The target is the receiver domain REC from Deinococcus, and the binder is a nanobody, with each chain numbered sequentially from its first residue as shown.

Target sequence: MLPPPPTLSGTARRPLQVLLIDDNLADLLLAREAFAALGEQVGLTSYRSGGAALQALGQANAALPDVVLLDVNMPGLNGFEVLSTLKSDARLRPIPVVMLTTSGSREDVREAYARRANAYLLKSGDFGEFCADIRGFVQFWAGSELPH

Starting nanobody, the first current lead: DVQLVESGGGSVQAGGSLRLSCAASGKTSGINVMGWFRQAPGKEREGVAAGLTSSGTTYYADSVKGRFTVSLDNAENTVYLQMNSLKPEDTALYYCAASVYSYRGNRPDDSFDYWGQGTQVTVSS

Folding the sequences together gives this model.
Amino acid sequence: MLPPPPTLSGTARRPLQVLLIDDNLADLLLAREAFAALGEQVGLTSYRSGGAALQALGQANAALPDVVLLDVNMPGLNGFEVLSTLKSDARLRPIPVVMLTTSGSREDVREAYARRANAYLLKSGDFGEFCADIRGFVQFWAGSELPH
Amino acid sequence: DVQLVESGGGSVQAGGSLRLSCAASGKTSGINVMGWFRQAPGKEREGVAAGLTSSGTTYYADSVKGRFTVSLDNAENTVYLQMNSLKPEDTALYYCAASVYSYRGNRPDDSFDYWGQGTQVTVSS
């Protein structure tokens, strides 16, 4: 069991705000469960479509997340299109985007980084490992200096 | 090796209620999500409500929040959908679905592993 990260001056008075974009209902429920286990360390907002997420973020007074967790394989507006849109908007570009997806193809990994993803993570095939991955994700980003 | 059997569909007047049930049989020990999808004629199938078998954490589509309740009986491997304040827009073929694994390499992201045959719900004005 890892201790929680120490609070950094100027960065850690509030829960880490994560935006999750993933169209797969089972995966989204399992992610919500993994985040819920972290309690007050994290606030989670989730969308099942890239379009809905981008519409919400496009409002001039939208509360911005600290980090985006984004699936690649989505119908309609796929994860690469969402990533490019986020990185092309001057207001949204500074928000870190971490891909979390079942796609392990070398081409998808290269494409994500070419479009300025900040990390590319494979979804674990085991729920226990997935929960550990989410804990590590939150620990890392909560301990980071973030633009918002 | 998992079979899903729905029941409880039927016809009802707007404002009425129906309760759907879906029993899972066979090799059920790995099921971690059960839920309900619906498909109206000419429309794409949409997720309605679902729950985790471990914690009871639930999901609801915005169009049904406050009116529908999903619940799971793990002892009977059964998921229920209580549908209240039904509207004509709720008319659809309702499918039970279950997932054994949600995470592994190369798995399609939008699939549940097992599906029932569907039960018709019809809501008249």

Every structure and every binding outcome described here is computed, and none has been measured in the lab.

The first mutant is D109E/F112L, with both mutations in CDR3, the longest of the binder's three variable loops. It is inferior to the starting design by the score. In the start, the binder's Phe112 packs against the target's Leu25 and Ala26, while Asp109 only grazes Asp23 and Asn24. The model finds no reliable placement for the mutant, so its new contacts can't be read. Leucine lacks phenylalanine's aromatic ring, which may matter here, but the pair doesn't separate the two mutations.

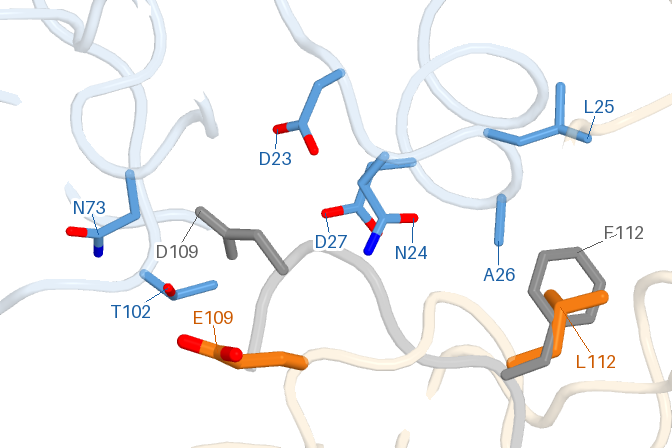
D109E/F112L laid onto the earlier design's pose, with the old side chains in gray, the new ones in orange and target residues Asp23, Asn24, Leu25, Ala26, Asp27, Asn73 and Thr102 in blue. Only one of the repeated predictions is pictured each time, with dashes for its possible hydrogen bonds; the description keeps to bonds found in a majority of the models.

Next comes L52N, in CDR2. The predicted effect is negative, and the starting design remains the current lead. Leu52 normally lies against the target's Leu29, Leu30 and Glu33, a mostly greasy stretch of helix. With asparagine the predicted complex becomes unreliable. A polar amide is probably a poor replacement for a nonpolar side chain facing two leucines.

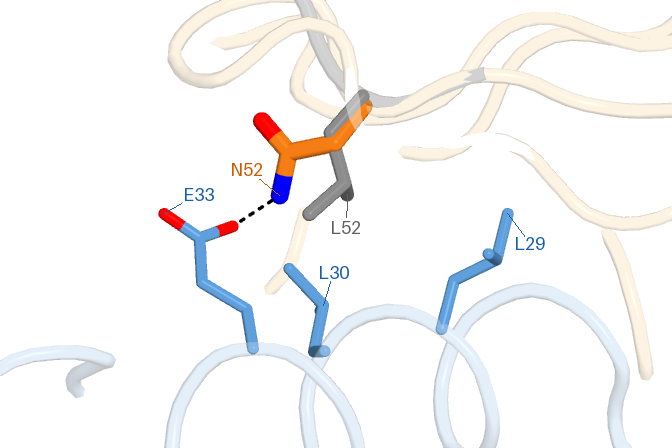
L52N beside target residues Leu29, Leu30 and Glu33.

G51F/Y59L changes two CDR2 positions at once. This mutant is predicted to bind worse than the starting design, which stays in the lead. Gly51 has only a light contact with the target's Leu29, but Tyr59 packs against Leu25, Leu29 and Arg48 and also hydrogen-bonds to Arg48. Leucine can't make that side-chain hydrogen bond, and phenylalanine adds much bulk where glycine had none. Either could contribute; with no dependable pose, the contacts don't say which.

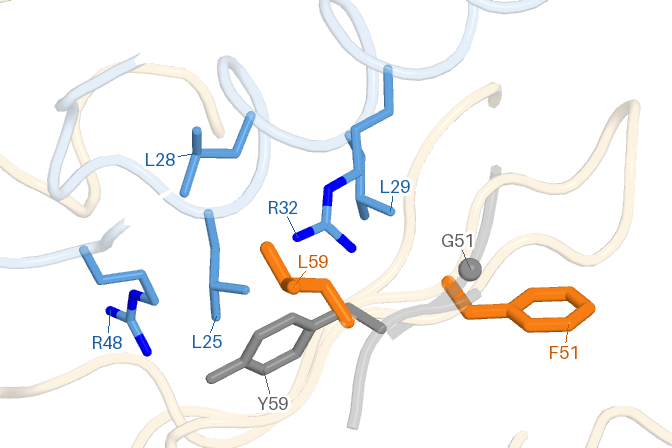
G51F/Y59L near target residues Leu25, Leu28, Leu29, Arg32 and Arg48.

Y59E tests a different side chain at the same tyrosine. By the score it is level with the starting design, so the lead doesn't change. Glu59 still packs on the target's Leu25 and Leu29, adds Leu28, and forms a salt bridge with Arg32. In exchange, the contacts with Arg48 disappear, and the binder's Phe112 no longer packs on Leu25. The new charge pairing may roughly compensate for the lost tyrosine contacts.

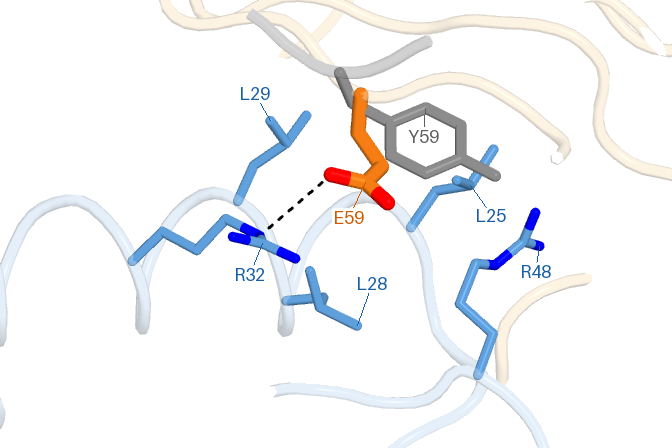
Y59E beside target residues Leu25, Leu28, Leu29, Arg32 and Arg48.

G105E places an acidic side chain in CDR3. The predicted effect is close to zero, and the starting design is retained. Gly105 lightly touches the target's Thr102; Glu105 does the same and reaches Gly104 just as lightly. Elsewhere, the binder's Arg107 gains a salt bridge with Asp27, yet the score doesn't reflect it. The modest contact at position 105 itself is consistent with a small effect.

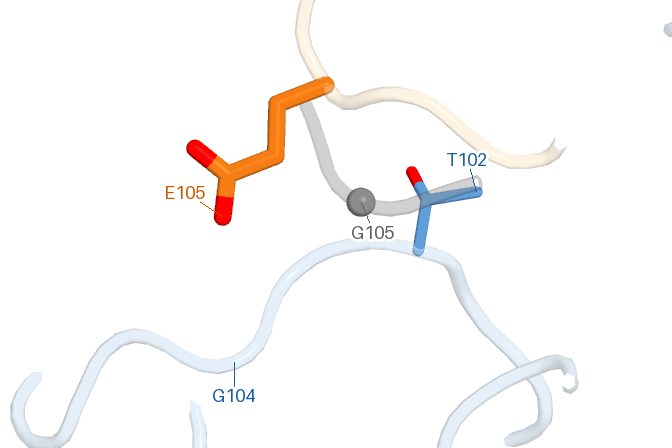
G105E with the old binder laid onto the new pose, beside target residues Thr102 and Gly104.

In A50S, a small CDR2 residue gains a hydroxyl group. The mutant is inferior by the score, leaving the starting design as the current lead. Ala50 packs on the target's Leu25. Serine is only slightly larger but more polar, which may suit a leucine less well. The model gives no trustworthy pose for the mutant, so this remains a tentative reading.

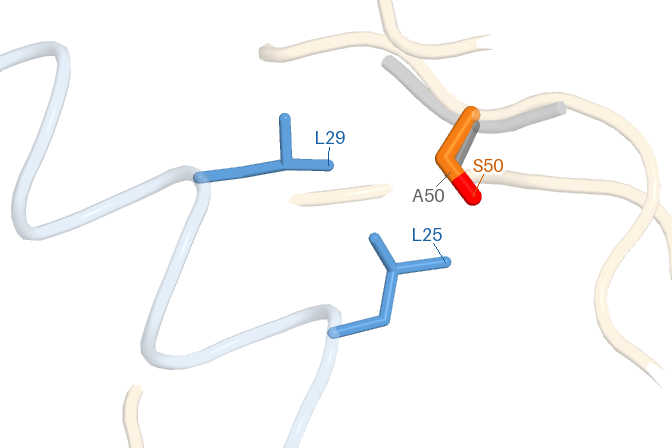
A50S beside target residues Leu25 and Leu29.

N32M/L52V combines a CDR1 mutation with one in CDR2. It is predicted to bind better than the starting design and becomes the current lead. Asn32 had only brushed the target's Leu30; Met32 packs on both Leu30 and Phe127. Val52 keeps Leu29 and Glu33 but gives up Leu30, and the binder's Ala50 loses its packing on Leu25. Methionine's longer, nonpolar side chain plausibly suits the greasy surface, though the gain belongs to the pair.

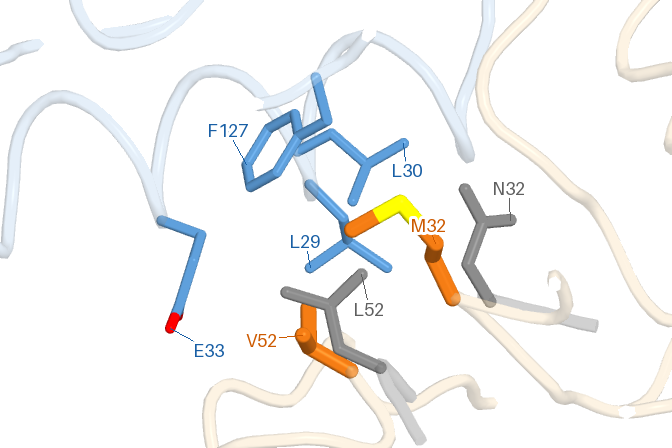
N32M/L52V beside target residues Leu29, Leu30, Glu33 and Phe127.

S111A is made on this new lead, in CDR3. Its score is about the same, so N32M/L52V stays in front. Both Ser111 and Ala111 make only slight contact with the target's Asn24. The backbone of the binder's Thr58 gains a hydrogen bond to Arg32, without a visible benefit in the score. Removing a hydroxyl that does little here would be expected to cost little.

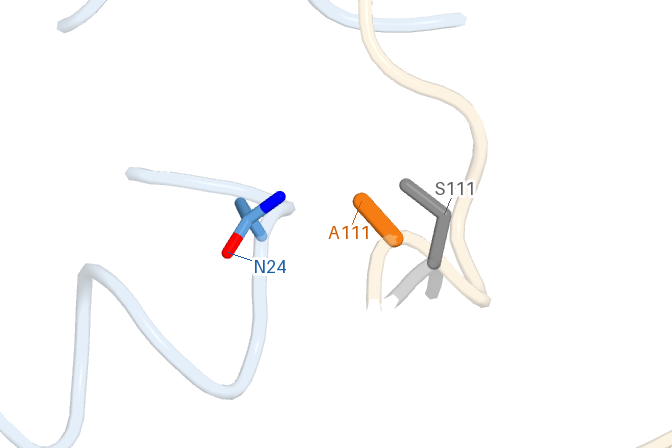
S111A beside target residue Asn24.

Y59V/Y103R pairs a CDR2 mutation with one in CDR3. The predicted effect is negative, and the current lead is unchanged. Val59 keeps only Leu29 of the target residues that Tyr59 contacts, losing Leu25 and Arg48. Arg103, by contrast, gains contacts: Tyr103 packs on Thr102, whereas the arginine hydrogen-bonds to the backbone of Thr102 and Lys123 and packs on Gly125. The smaller side chain at 59 may outweigh those gains, but the two effects aren't isolated.

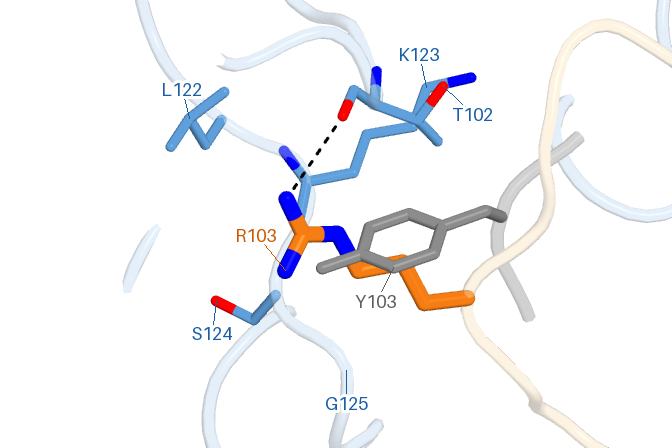
Y103R, from the double mutant, beside target residues Thr102, Leu122, Lys123, Ser124 and Gly125.

T57L/F112V again joins CDR2 and CDR3. It is far inferior to the current lead by the score, and is not carried forward. Thr57 had hydrogen-bonded to the target's Glu33; Leu57 packs on Arg32 and Glu33 instead. Phe112 had packed on Leu25 and Ala26, but Val112 holds no steady contact with the target, and the whole pose shifts. Valine is much smaller than phenylalanine, which may explain the empty contact, but not necessarily the entire loss.

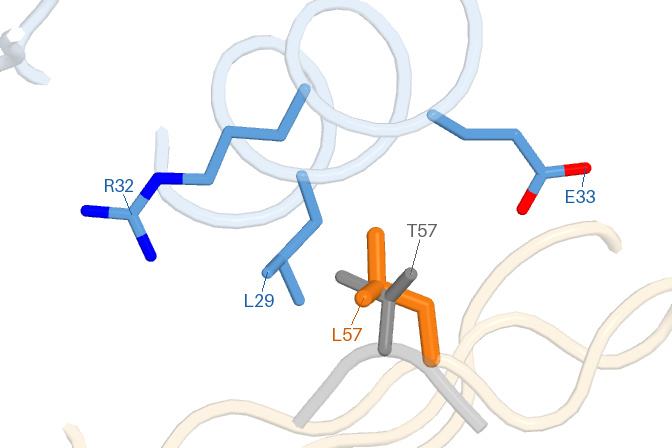
T57L, from the double mutant, beside target residues Leu29, Arg32 and Glu33.

T57I alters position 57 alone. This mutant is superior by the score and becomes the current lead, now carrying N32M/L52V/T57I. Ile57 trades the hydrogen bond to the target's Glu33 for packing on Arg32 and Glu33. Nearby, the binder's Ser54 picks up a hydrogen bond to Glu33, and the backbone of Thr58 gains one to Arg32. Isoleucine's larger nonpolar surface may favor packing, while neighboring residues supply polar contacts.

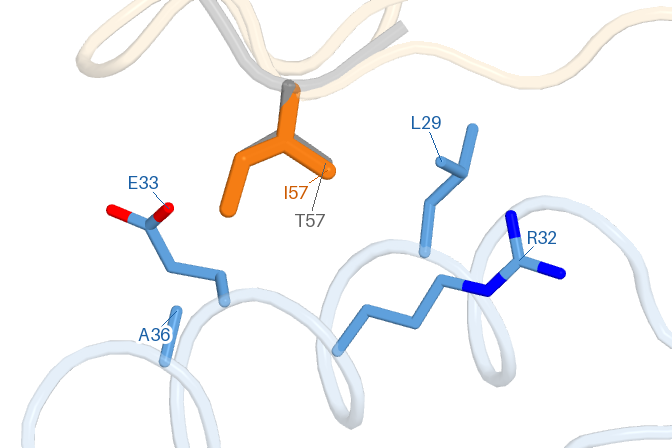
T57I beside target residues Leu29, Arg32, Glu33 and Ala36.

Y101R replaces a CDR3 tyrosine. It is predicted to bind worse, so the T57I-containing lead stays. Tyr101 packs on the target's Leu30, Ser124, Gly125, Asp126, Phe127 and Phe130, and its side chain hydrogen-bonds to the backbone of Ser124. Arg101 retains that hydrogen bond and gains a salt bridge with Asp27, but packs only on Leu30 and Gly125. The binder's Arg104 also stops packing on Asp27. The new charge pair apparently doesn't make up for the missing aromatic ring.

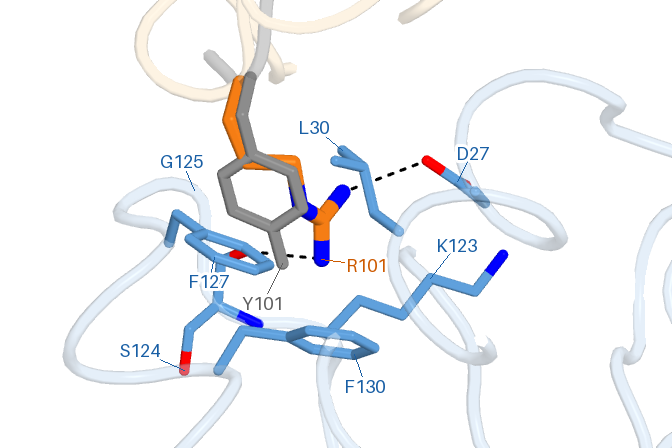
Y101R beside target residues Asp27, Leu30, Lys123, Ser124, Gly125, Phe127 and Phe130.

S55T adds a single methyl group in CDR2. The result is inferior to the current lead, which is kept. Ser55 hydrogen-bonds to the target's Glu33, while Thr55 packs against Glu33 without that bond. Other contacts go too: Val52 with Glu33, the Thr58 backbone with Arg32, and Arg104 with Asp27. The extra bulk may disturb a closely fitted region.

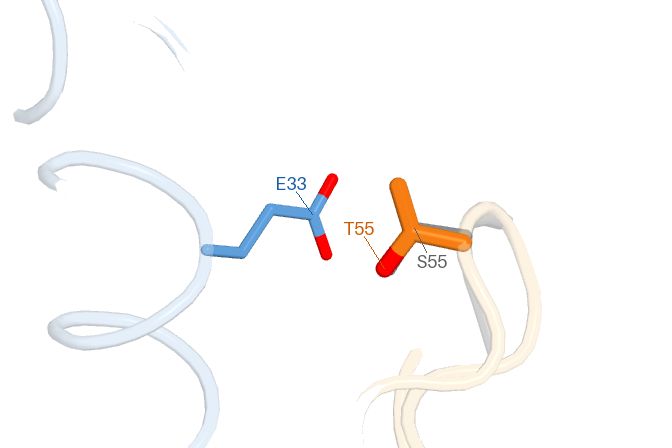
S55T beside target residue Glu33.

M32N/V52A changes both positions first altered together in N32M/L52V. The predicted effect is strongly negative, and the current lead holds. Met32 packs on the target's Leu30 and Phe127, but Asn32 only skims Leu30. Val52 packs on Leu29 and Glu33, whereas Ala52 makes just slight contact with them. Ala50 gains packing on Leu25 and Ser55 on Glu33, evidently not enough to compensate. Less nonpolar surface at both positions is a likely cause, with the shares unknown.

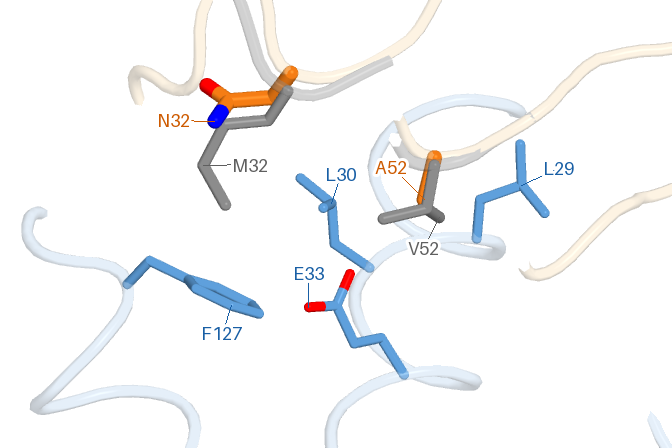
M32N/V52A beside target residues Leu29, Leu30, Glu33 and Phe127.

N106K brings a positive charge into CDR3. By the score it matches the current lead, which therefore stays in place. Asn106 hydrogen-bonds to the target's Asn73 and Thr102, but Lys106 has no steady target contact. The binder's Arg104 also loses its packing and salt bridge with Asp27. Those losses would suggest weaker predicted binding, so the contacts don't explain the neutral result.

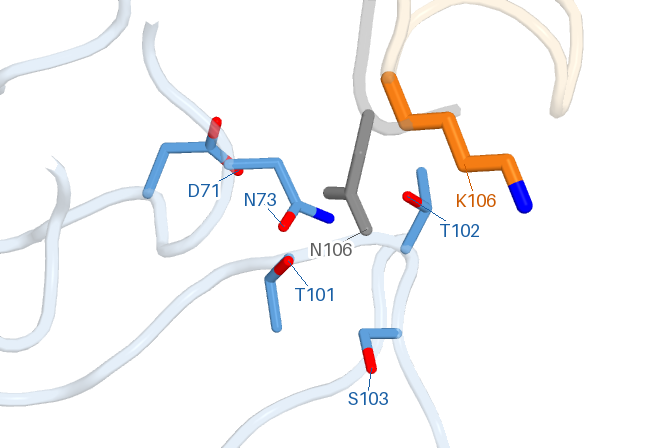
N106K beside target residues Asp71, Asn73, Thr101, Thr102 and Ser103.

S111G returns to a CDR3 position, this time on the T57I-containing lead. It is predicted to bind better and becomes the current lead. Ser111 had hydrogen-bonded to the target's Asn24; Gly111 only touches Asn24 and Ala26. Arg104 loses its contacts with Asp27, but the backbones of Arg107 and Asp110 gain hydrogen bonds to Asn24 and to the backbone of Leu25, respectively. Asp110 also sits near the like-charged Asp23, which should be unfavorable. Glycine's small size and flexibility may help the loop settle into this arrangement.

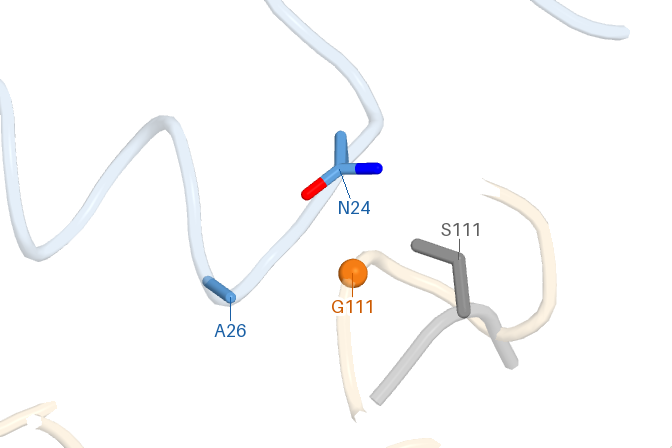
S111G with the old binder laid onto the new pose, beside target residues Asn24 and Ala26.

Y101N revisits the CDR3 tyrosine with a smaller polar side chain. The predicted effect is negative, and the S111G-containing lead stays. All the packing of Tyr101 and its hydrogen bond to the backbone of the target's Ser124 vanish, leaving Asn101 with a faint contact to Gly125. Asparagine is probably too small, and lacks the aromatic ring, to replace tyrosine here.

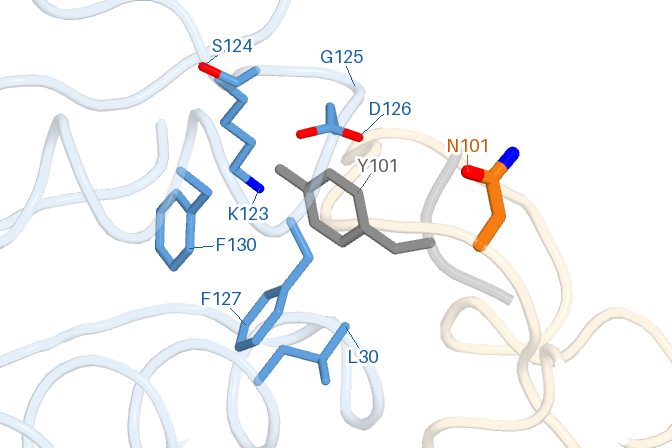
Y101N beside target residues Leu30, Lys123, Ser124, Gly125, Asp126, Phe127 and Phe130.

F112L tests this CDR3 mutation without a partner. It is inferior by the score, so the current lead is retained. Phe112 packs on the target's Leu25 and Ala26; Leu112 keeps only Ala26. The binder's Val33 gains packing on Ala26 and Phe37 on Leu25, but the Arg107 backbone loses its hydrogen bond to Asn24, and Asp110 loses its packing on Leu25. The missing aromatic surface is a reasonable explanation.

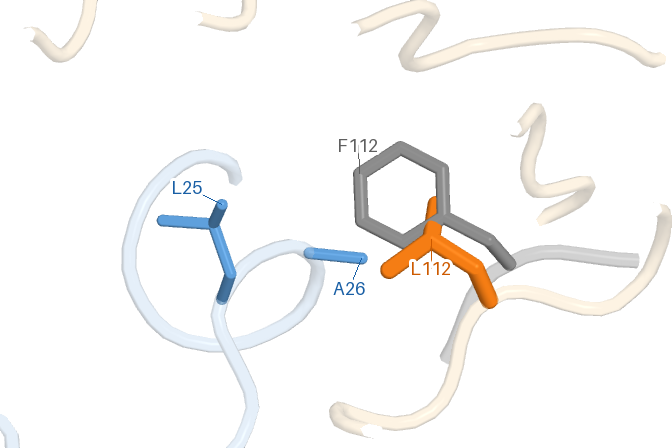
F112L beside target residues Leu25 and Ala26.

The overall best is therefore the design carrying N32M/L52V/T57I/S111G, predicted to bind far better than the start, with a confidently modelled interface.

Final sequence: DVQLVESGGGSVQAGGSLRLSCAASGKTSGIMVMGWFRQAPGKEREGVAAGVTSSGITYYADSVKGRFTVSLDNAENTVYLQMNSLKPEDTALYYCAASVYSYRGNRPDDGFDYWGQGTQVTVSS

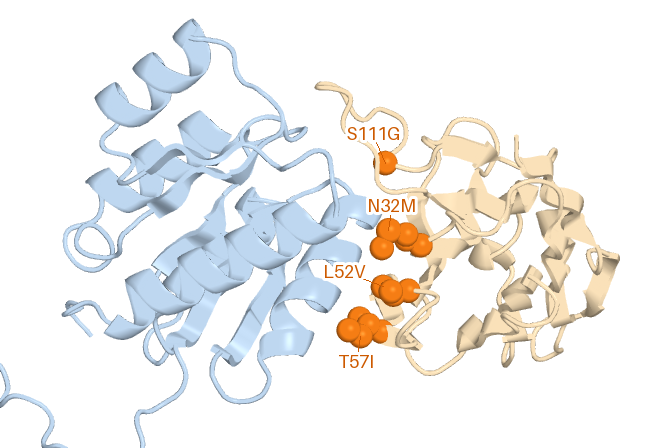
The whole final complex, with the target in pale blue, the binder in pale orange and the side chains that differ from the start as orange spheres.

What this target seems to want is a largely nonpolar face with a few well-placed polar contacts. The predictions favor aromatic residues at binder positions 101 and 112: Tyr101 covers the target's Leu30, Phe127 and Phe130, and Phe112 covers Leu25 and Ala26. Arginine or asparagine at 101, and leucine at 112, each score worse alone, even when arginine gains a salt bridge.

Around the target's Leu29, Leu30 and Glu33, they favor Met32 with Val52, though that benefit is shown only for the pair. Asparagine at 52 is unfavorable by itself. Isoleucine suits position 57, while leucine was tried only alongside F112V, so its own effect is unknown. Small residues fit best at three places: alanine rather than serine at 50, serine rather than threonine at 55, and glycine at 111, where alanine was neutral on an earlier lead.

Tyrosine is a sound choice at 59, although glutamate scores about equally there; leucine and valine appear only in losing pairs. Positions 105 and 106 tolerate the charged residues tried. The main things to avoid are shrinking the aromatic anchors, putting asparagine against the leucine-rich helix, and assuming that one new salt bridge or hydrogen bond will repay lost packing.